The target is a leucine-rich repeat-containing N-terminal plant-type domain-containing protein from flowering plants (Mesangiospermae), and the sequence here may be just one domain of it. The site lies near the end of that sequence, on a short strand and its flanking loops, which are rich in leucine and serine.

Target sequence: MRKHHKKLVLALLSLVAVVFSATDPNDFAILQAFRGGLENPELLEWPANDDDPCGQSWKHVFCSGLRVAQIQVQNMSLKGVLPQNLNQLTKLQRLGLQKNQFTGALPSLSGLSELQSVYLDANQFD

The starting design, a 66-residue minibinder: MKLWFKVIVGGEVFWVDDEELDEFLRLFMSSEEYKNSPFSVTKADPPEDEEEILRSMELFKELRRR

The predicted pose of the binder on its target:
């Protein structure tokens, strides 16, 4: 009994140690800041208690592997400010922000070496 | 090597390096002429033809003066 209990506990621990693949936590934190800067974040339809944007539950978010690669929120009546660390999404390829009511400073897009398209028109940036 | 971007706005092509990108975008987004024009930013190395790069720098300099 006790030897088998030790083996069972070790087997249960290795099941708990199964590597959980989820969105890069820094990318997730930046998307949380994106949501937090909005006056109307409910329009994104992002789940409140999910930490895996690349897991298909975060509308308008598209990934390359576990990294955020696209944010497509054009023409959604969004209001608010963008996070100033947006360019730390270092695998970002496409950013569609056009036709919203974003205000404040345009965040830096410097260093985004994989950018393919950015659309920023028809907003209210400073 | 310097990080470069191809910016297309209003049918015009600009070559902007990483150091100038943010100011370039801010000037275009604050411009009455361009703020509502669709545009794209793509990571791309400029052609070896320095004339096209110099043209982009002249257009950028002109916009900055406005």
């Amino acid at each position: 009994m006790r030897k088998h209990h030790k083996k069972l506990v070790l087997a249960l621990l290795s099941l708990v140690a199964v590597v959980f693949s989820a969105t890069d936590p820094n990318d997730f934190a930046i998307l949380q800041a994106f949501r937090g800067g909005l006056e109307n974040p409910e329009l994104l339809e992002w789940p409140a208690n999910d930490d895996d944007p690349c897991g298909q539950s975060w509308k308008h978010v598209f990934c390359s592997g576990l990294r955020v690669a696209q944010i497509q929120v054009q023409n959604m009546s969004l209001k608010g400010v963008l996070p100033q660390n947006l360019n730390q999404l270092t695998k970002l390829q496409r950013l569609g922000l056009q036709k919203n009511q974003f205000t404040g400073a345009l965040p830096s897009l410097s260093g985004l070496s994989e950018l393919q398209s950015v659309y920023l028109d028809a907003n209210q940036f400073d | 090597m310097k990080l470069w971007f191809k910016v297309i706005v209003g049918g015009e092509v600009f070559w902007v390096d990483d150091e100038e990108l943010d100011e370039f975008l801010r000037l275009f987004m604050s411009s009455e002429e361009y703020k509502n024009s669709p545009f794209s930013v793509t990571k791309a190395d400029p052609p070896e033809d320095e004339e096209e790069i110099l043209r982009s720098m002249e257009l950028f300099k002109e916009l900055r003066r406005r």

Every structure and outcome described here comes from computation, and none has been measured.

At the start, the binder's third strand runs along the target strand S117 to Y119. Binder L21, L25 and M29, on the first helix, rest against target leucines, while binder D18 and D22 hydrogen bond to the target loop from S108 to G111. Each round makes one or more swaps in the baseline, the best design so far, and is compared with it.

What does K35->M do to a binder loop whose lysine only grazes target D121 and A122? Predicted affinity stays about the same, and the baseline stands. M35 forms a backbone hydrogen bond with target A122, but that brings no clear advantage.

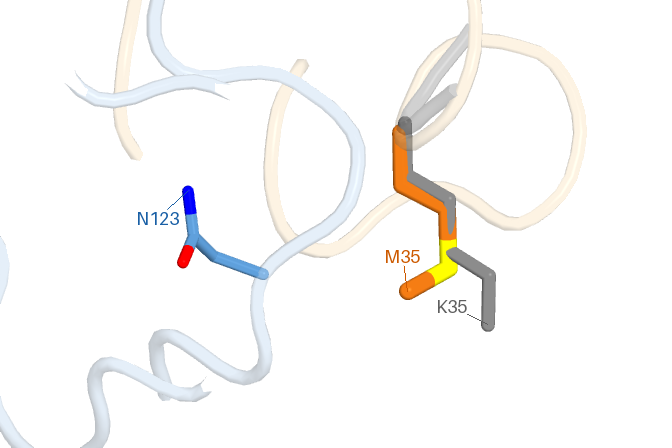
K35->M near target N123, with the old side chain in gray, the new one in orange and the target in blue. Only one of the repeated predictions is pictured each time, with dashes for its possible hydrogen bonds; the text follows the consensus of the predictions, so the two can differ.

How does S40->I fare on the third strand, where the serine makes faint contact with target V118 and Y119? Predicted affinity increases, and I40 joins the baseline. The isoleucine lies against target Y119. Its branched, nonpolar side chain probably suits both the strand shape and the aromatic ring.

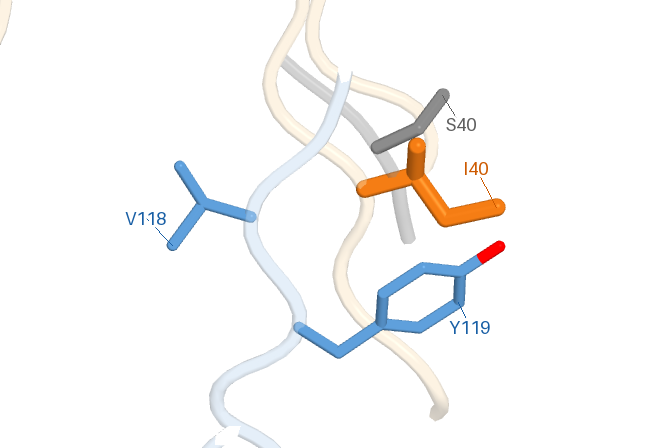
S40->I beside target V118 and Y119.

What follows from F28->V, at a helix position with no lasting target contact? The result is a poorer predicted binder, so F28 stays. Valine does not engage the target either, though binder I40 and V41 gain contacts with target S117. The large ring may be needed to support the binder's own fold.

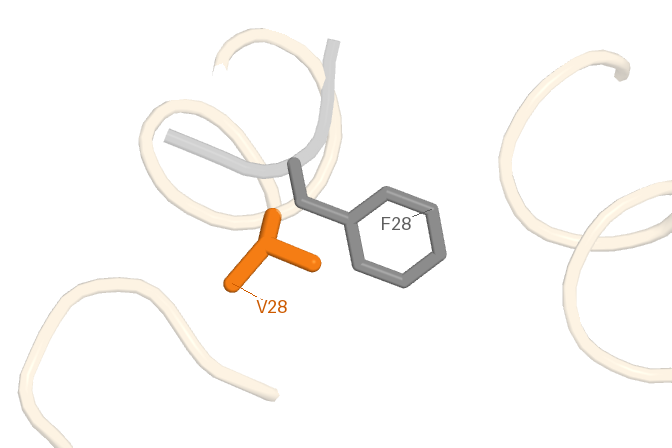
F28->V, with no target residue near enough to draw.

What happens with K43->R, where the third-strand lysine touches target S113 and L115 and shares a backbone hydrogen bond with L115? The swap is predicted to be helpful and is carried forward. Arginine makes the same contacts, so they do not explain the gain. Its broader polar tip may fit this loop better.

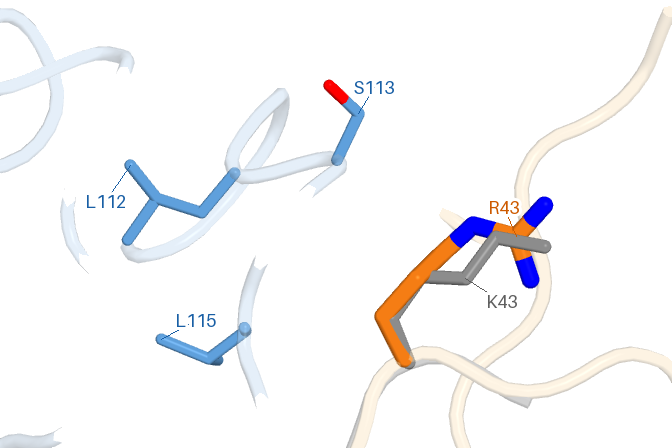
K43->R beside target L112, S113 and L115.

Does S30->R matter, at a helix serine with no regular partner on the target? It scores level with the baseline and is not kept. The arginine reaches target D126 and hydrogen bonds to its backbone. A contact at the very end of the chain may be too mobile to add much.

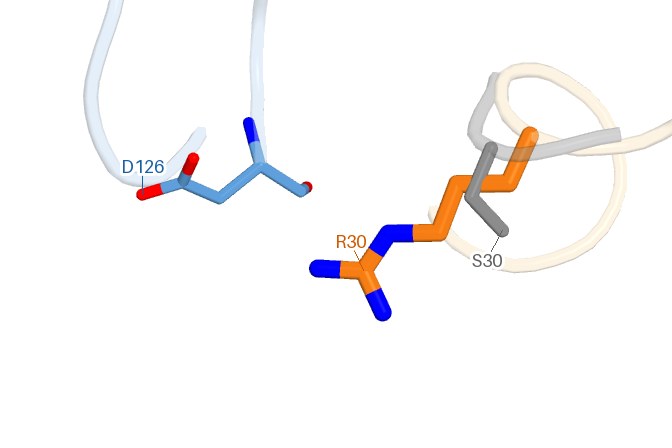
S30->R near target D126.

What about D18->E, where the loop aspartate sits against target S110 and hydrogen bonds to it and to the backbone of G111? Predicted affinity decreases sharply, and D18 stays. Glutamate keeps all these contacts, leaving the drop unexplained by them. Perhaps its extra carbon strains the binder loop.

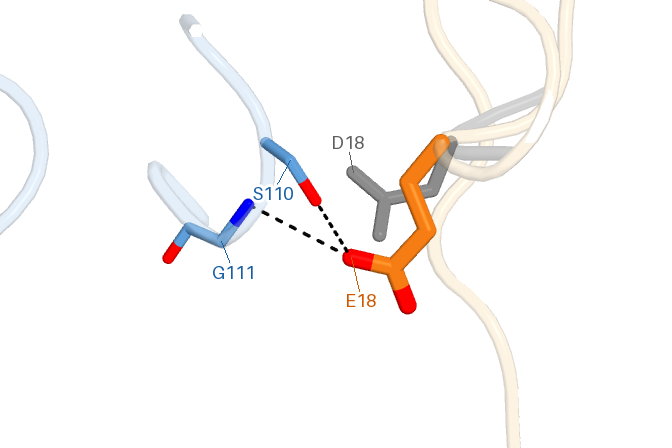
D18->E beside target S110 and G111.

How does the design respond to F39->V, at a third-strand phenylalanine that skims target V118 through D121? It scores below the baseline, and the swap is dropped. Valine skims the same residues, so the loss may come from poorer packing within the binder once the ring is gone.

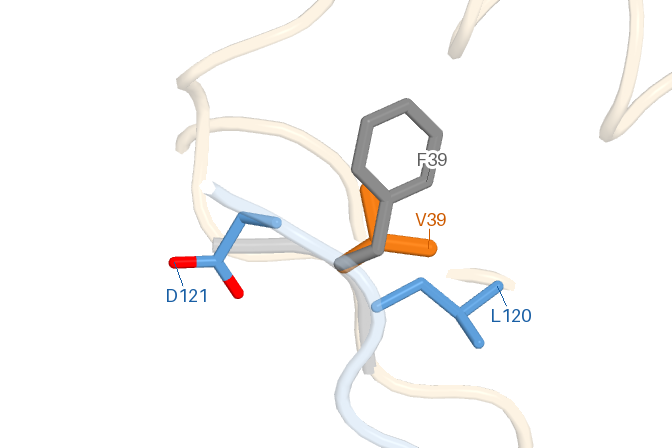
F39->V near target L120 and D121.

What comes of P38->R, in the loop just before that strand, where proline brushes target D121? The swap is predicted to be harmless but no improvement, and the baseline is unchanged. Arginine lies against target Y119 and D121, and binder F39 gains a backbone hydrogen bond with target L120. Binder L25 loses touch with target L109, so gains and losses may cancel.

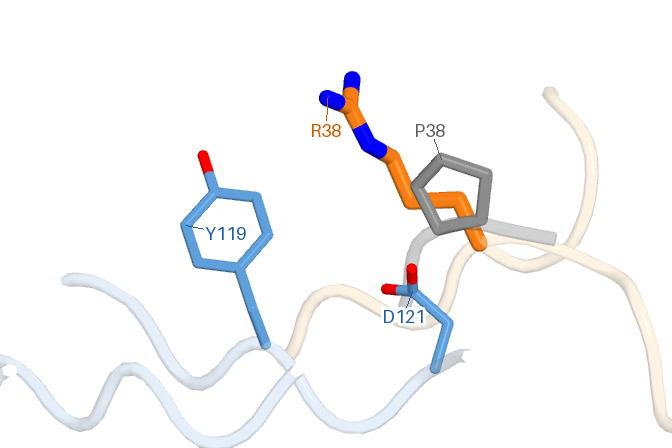
P38->R beside target Y119 and D121.

What does F39->V + T42->E do to the third strand? Binder F39 lightly touches target V118 through D121, while T42 rests on target Q116 and hydrogen bonds to its backbone. The pair gives a far poorer predicted binder, and neither swap is adopted. V39 keeps the light contacts, and E42 still meets Q116 but lacks the hydrogen bond. The drop exceeds that for F39->V alone, suggesting that glutamate adds a cost here.

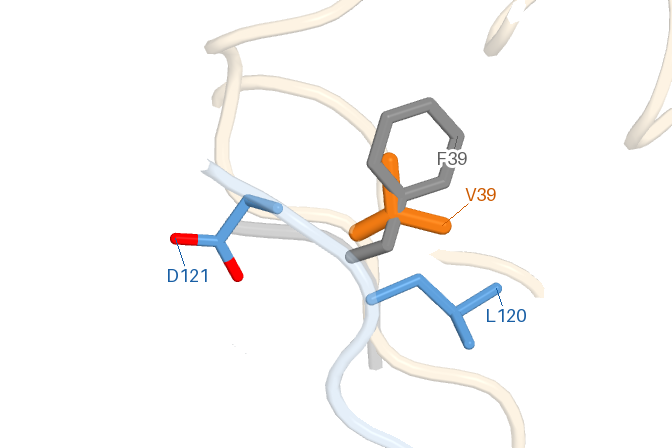
F39->V, one swap of the pair, near target L120 and D121.

And T42->E alone, replacing the threonine that touches and hydrogen bonds to target Q116? Predicted affinity decreases, so the baseline holds. Glutamate again keeps the contact without the bond, and binder L25 loses contact with target L120. In this setting, nothing seems to make up for those losses.

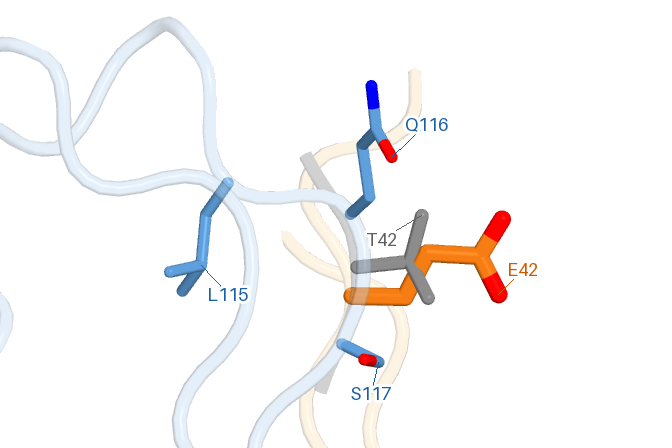
T42->E beside target L115, Q116 and S117.

How does M29->L fare, where the helix methionine lies against both target L120 and F125? It is predicted to be harmful, and M29 stays. Leucine touches L120 but no longer F125. The longer, more flexible methionine is probably better able to span these two nonpolar side chains.

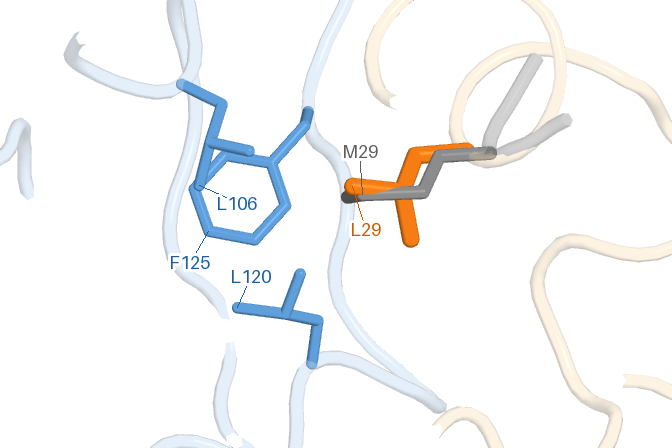
M29->L among target L106, L120 and F125.

What is the effect of R43->L, where arginine contacts target S113 and L115 and pairs with the L115 backbone? The design scores far below the baseline, which keeps R43. The binder can no longer be placed reliably on the target, so no new contacts can be described. Taken with the lysine and arginine results, this suggests a need for a long, positively charged side chain.

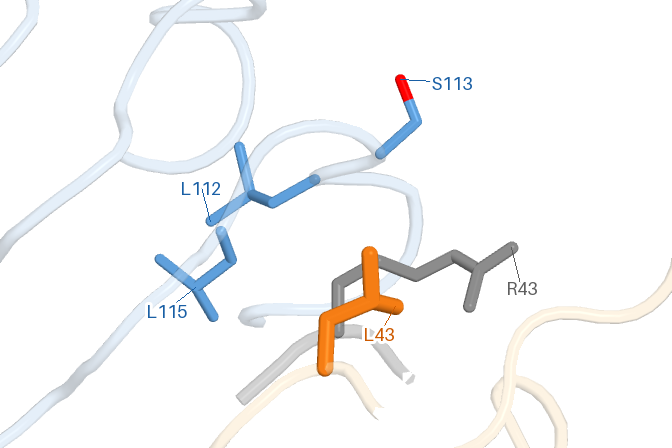
R43->L with target L112, S113 and L115.

Does S37->D change anything, at a loop serine in slight contact with target D121? Predicted affinity holds steady, and the swap is left out. The aspartate also just grazes D121, probably too loosely for the like charges to matter.

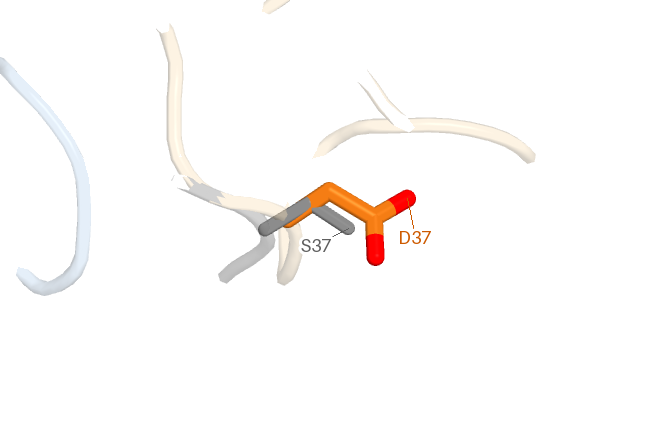
S37->D, with no target residue within drawing range.

What about the opposite charge, S37->R, at that same serine on the edge of target D121? This round scores about even with the baseline, and S37 remains. Arginine makes only the same glancing contact. Since neither charge matters, the position seems peripheral to the interface.

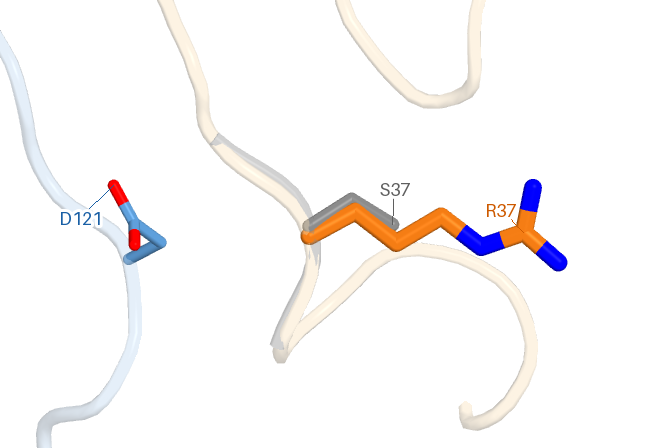
S37->R near target D121.

What happens with L25->A, where the helix leucine nestles against target L106, L109 and L120? It is predicted to be harmless, though without a gain L25 stays. Alanine only brushes L106 and L120. Meanwhile binder M29 meets target D121, binder S30 meets target D126, and binder F39 forms a backbone hydrogen bond with target L120. These additions may offset the lost packing.

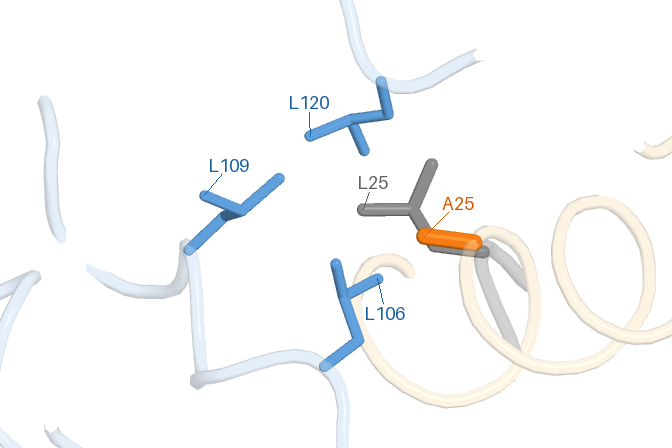
L25->A facing target L106, L109 and L120.

How does P38->R + T42->E fare, replacing the proline that brushes target D121 and the threonine bonded to target Q116? Predicted affinity increases, and both swaps enter the baseline. R38 rests on D121, while E42 only skims target Q116, S117 and Y119. Binder F39 gains a backbone hydrogen bond with target L120, and binder R43 gains one with target Q116 and lies against it. Binder L3 loses contact with target G111, and binder D18 lets go of target S110.

Alone, the first swap is neutral and the second is predicted to be harmful, so the benefit belongs to the combination. Together they may let the strand settle into better backbone pairing at both ends.

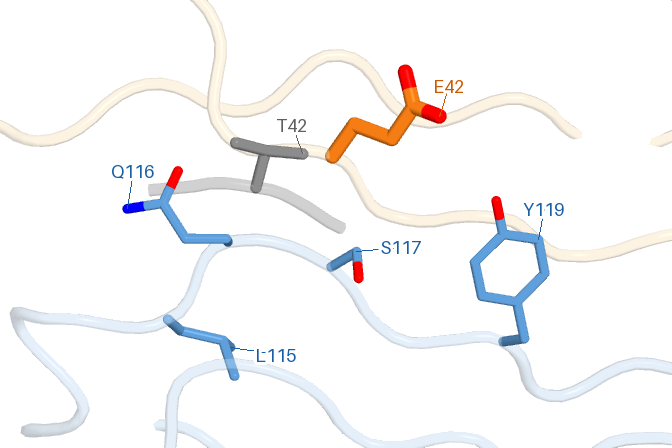
T42->E, one swap of the pair, near target L115, Q116, S117 and Y119.

What does E20->H do, at a helix glutamate with no persistent target contact? It makes a much poorer predicted binder, and E20 stays. Histidine also stays off the target, and binder R38 even gains a salt bridge with target D121, so the contacts do not account for the drop. Glutamate may help stabilize the start of the helix, where negative charge is often favorable.

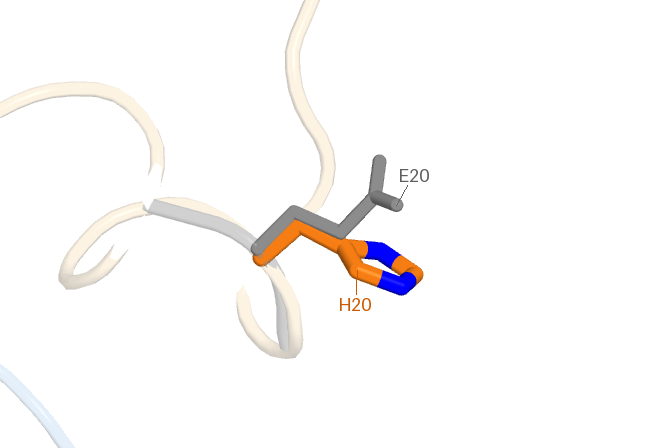
E20->H, with no target residue close enough to show.

What comes of G11->D, at a loop glycine that has no stable contact with the target? The design scores above the baseline, and D11 is kept. Aspartate makes no stable contact either, so the cause is unclear. An effect on loop shape or overall charge is possible.

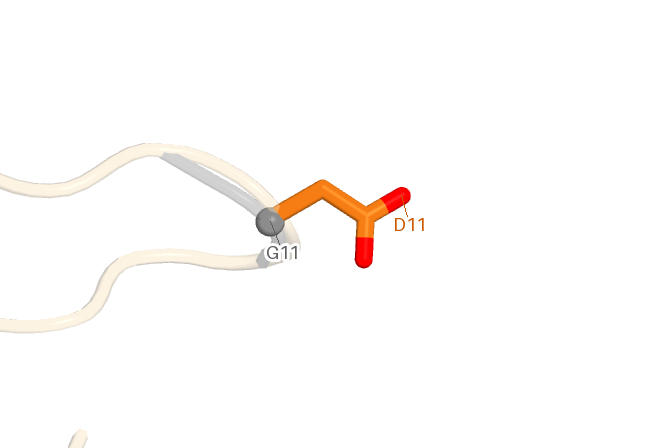
G11->D, with no target residue near enough to appear.

The best design overall carries G11->D + P38->R + S40->I + T42->E + K43->R. It is a far better predicted binder than the start, and its interface is modelled with confidence.

Final sequence: MKLWFKVIVGDEVFWVDDEELDEFLRLFMSSEEYKNSRFIVERADPPEDEEEILRSMELFKELRRR

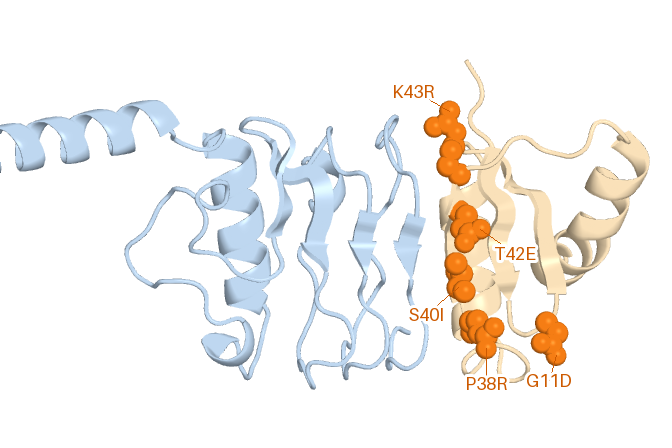
The whole final complex, with the target in pale blue, the binder in pale orange and the side chains that differ from the start as orange spheres.

For this target, the predictions favor a binder strand that pairs with the target backbone: binder F39 with target L120, V41 with V118, and R43 with Q116. Along that strand they prefer phenylalanine to valine at 39, a branched nonpolar side chain at 40 against target Y119, and a long positive one at 43, with arginine ahead of lysine. Glutamate at 42 is favored only alongside arginine at 38, which sits against target D121.

The binder helix supplies the other part of the modelled interface. Its L21 and L25 cover target leucines, although 25 tolerates alanine, and its M29 spans target L120 and F125. Binder D22, never varied here, hydrogen bonds to target S108 and the backbone of L109. Away from the final contacts, the predictions favor aspartate at binder positions 11 and 18, glutamate at 20 and phenylalanine at 28. They weigh most heavily against leucine at 43, glutamate at 18, histidine at 20 and valine at 39 combined with glutamate at 42, and they also disfavor leucine at 29 and valine at 28.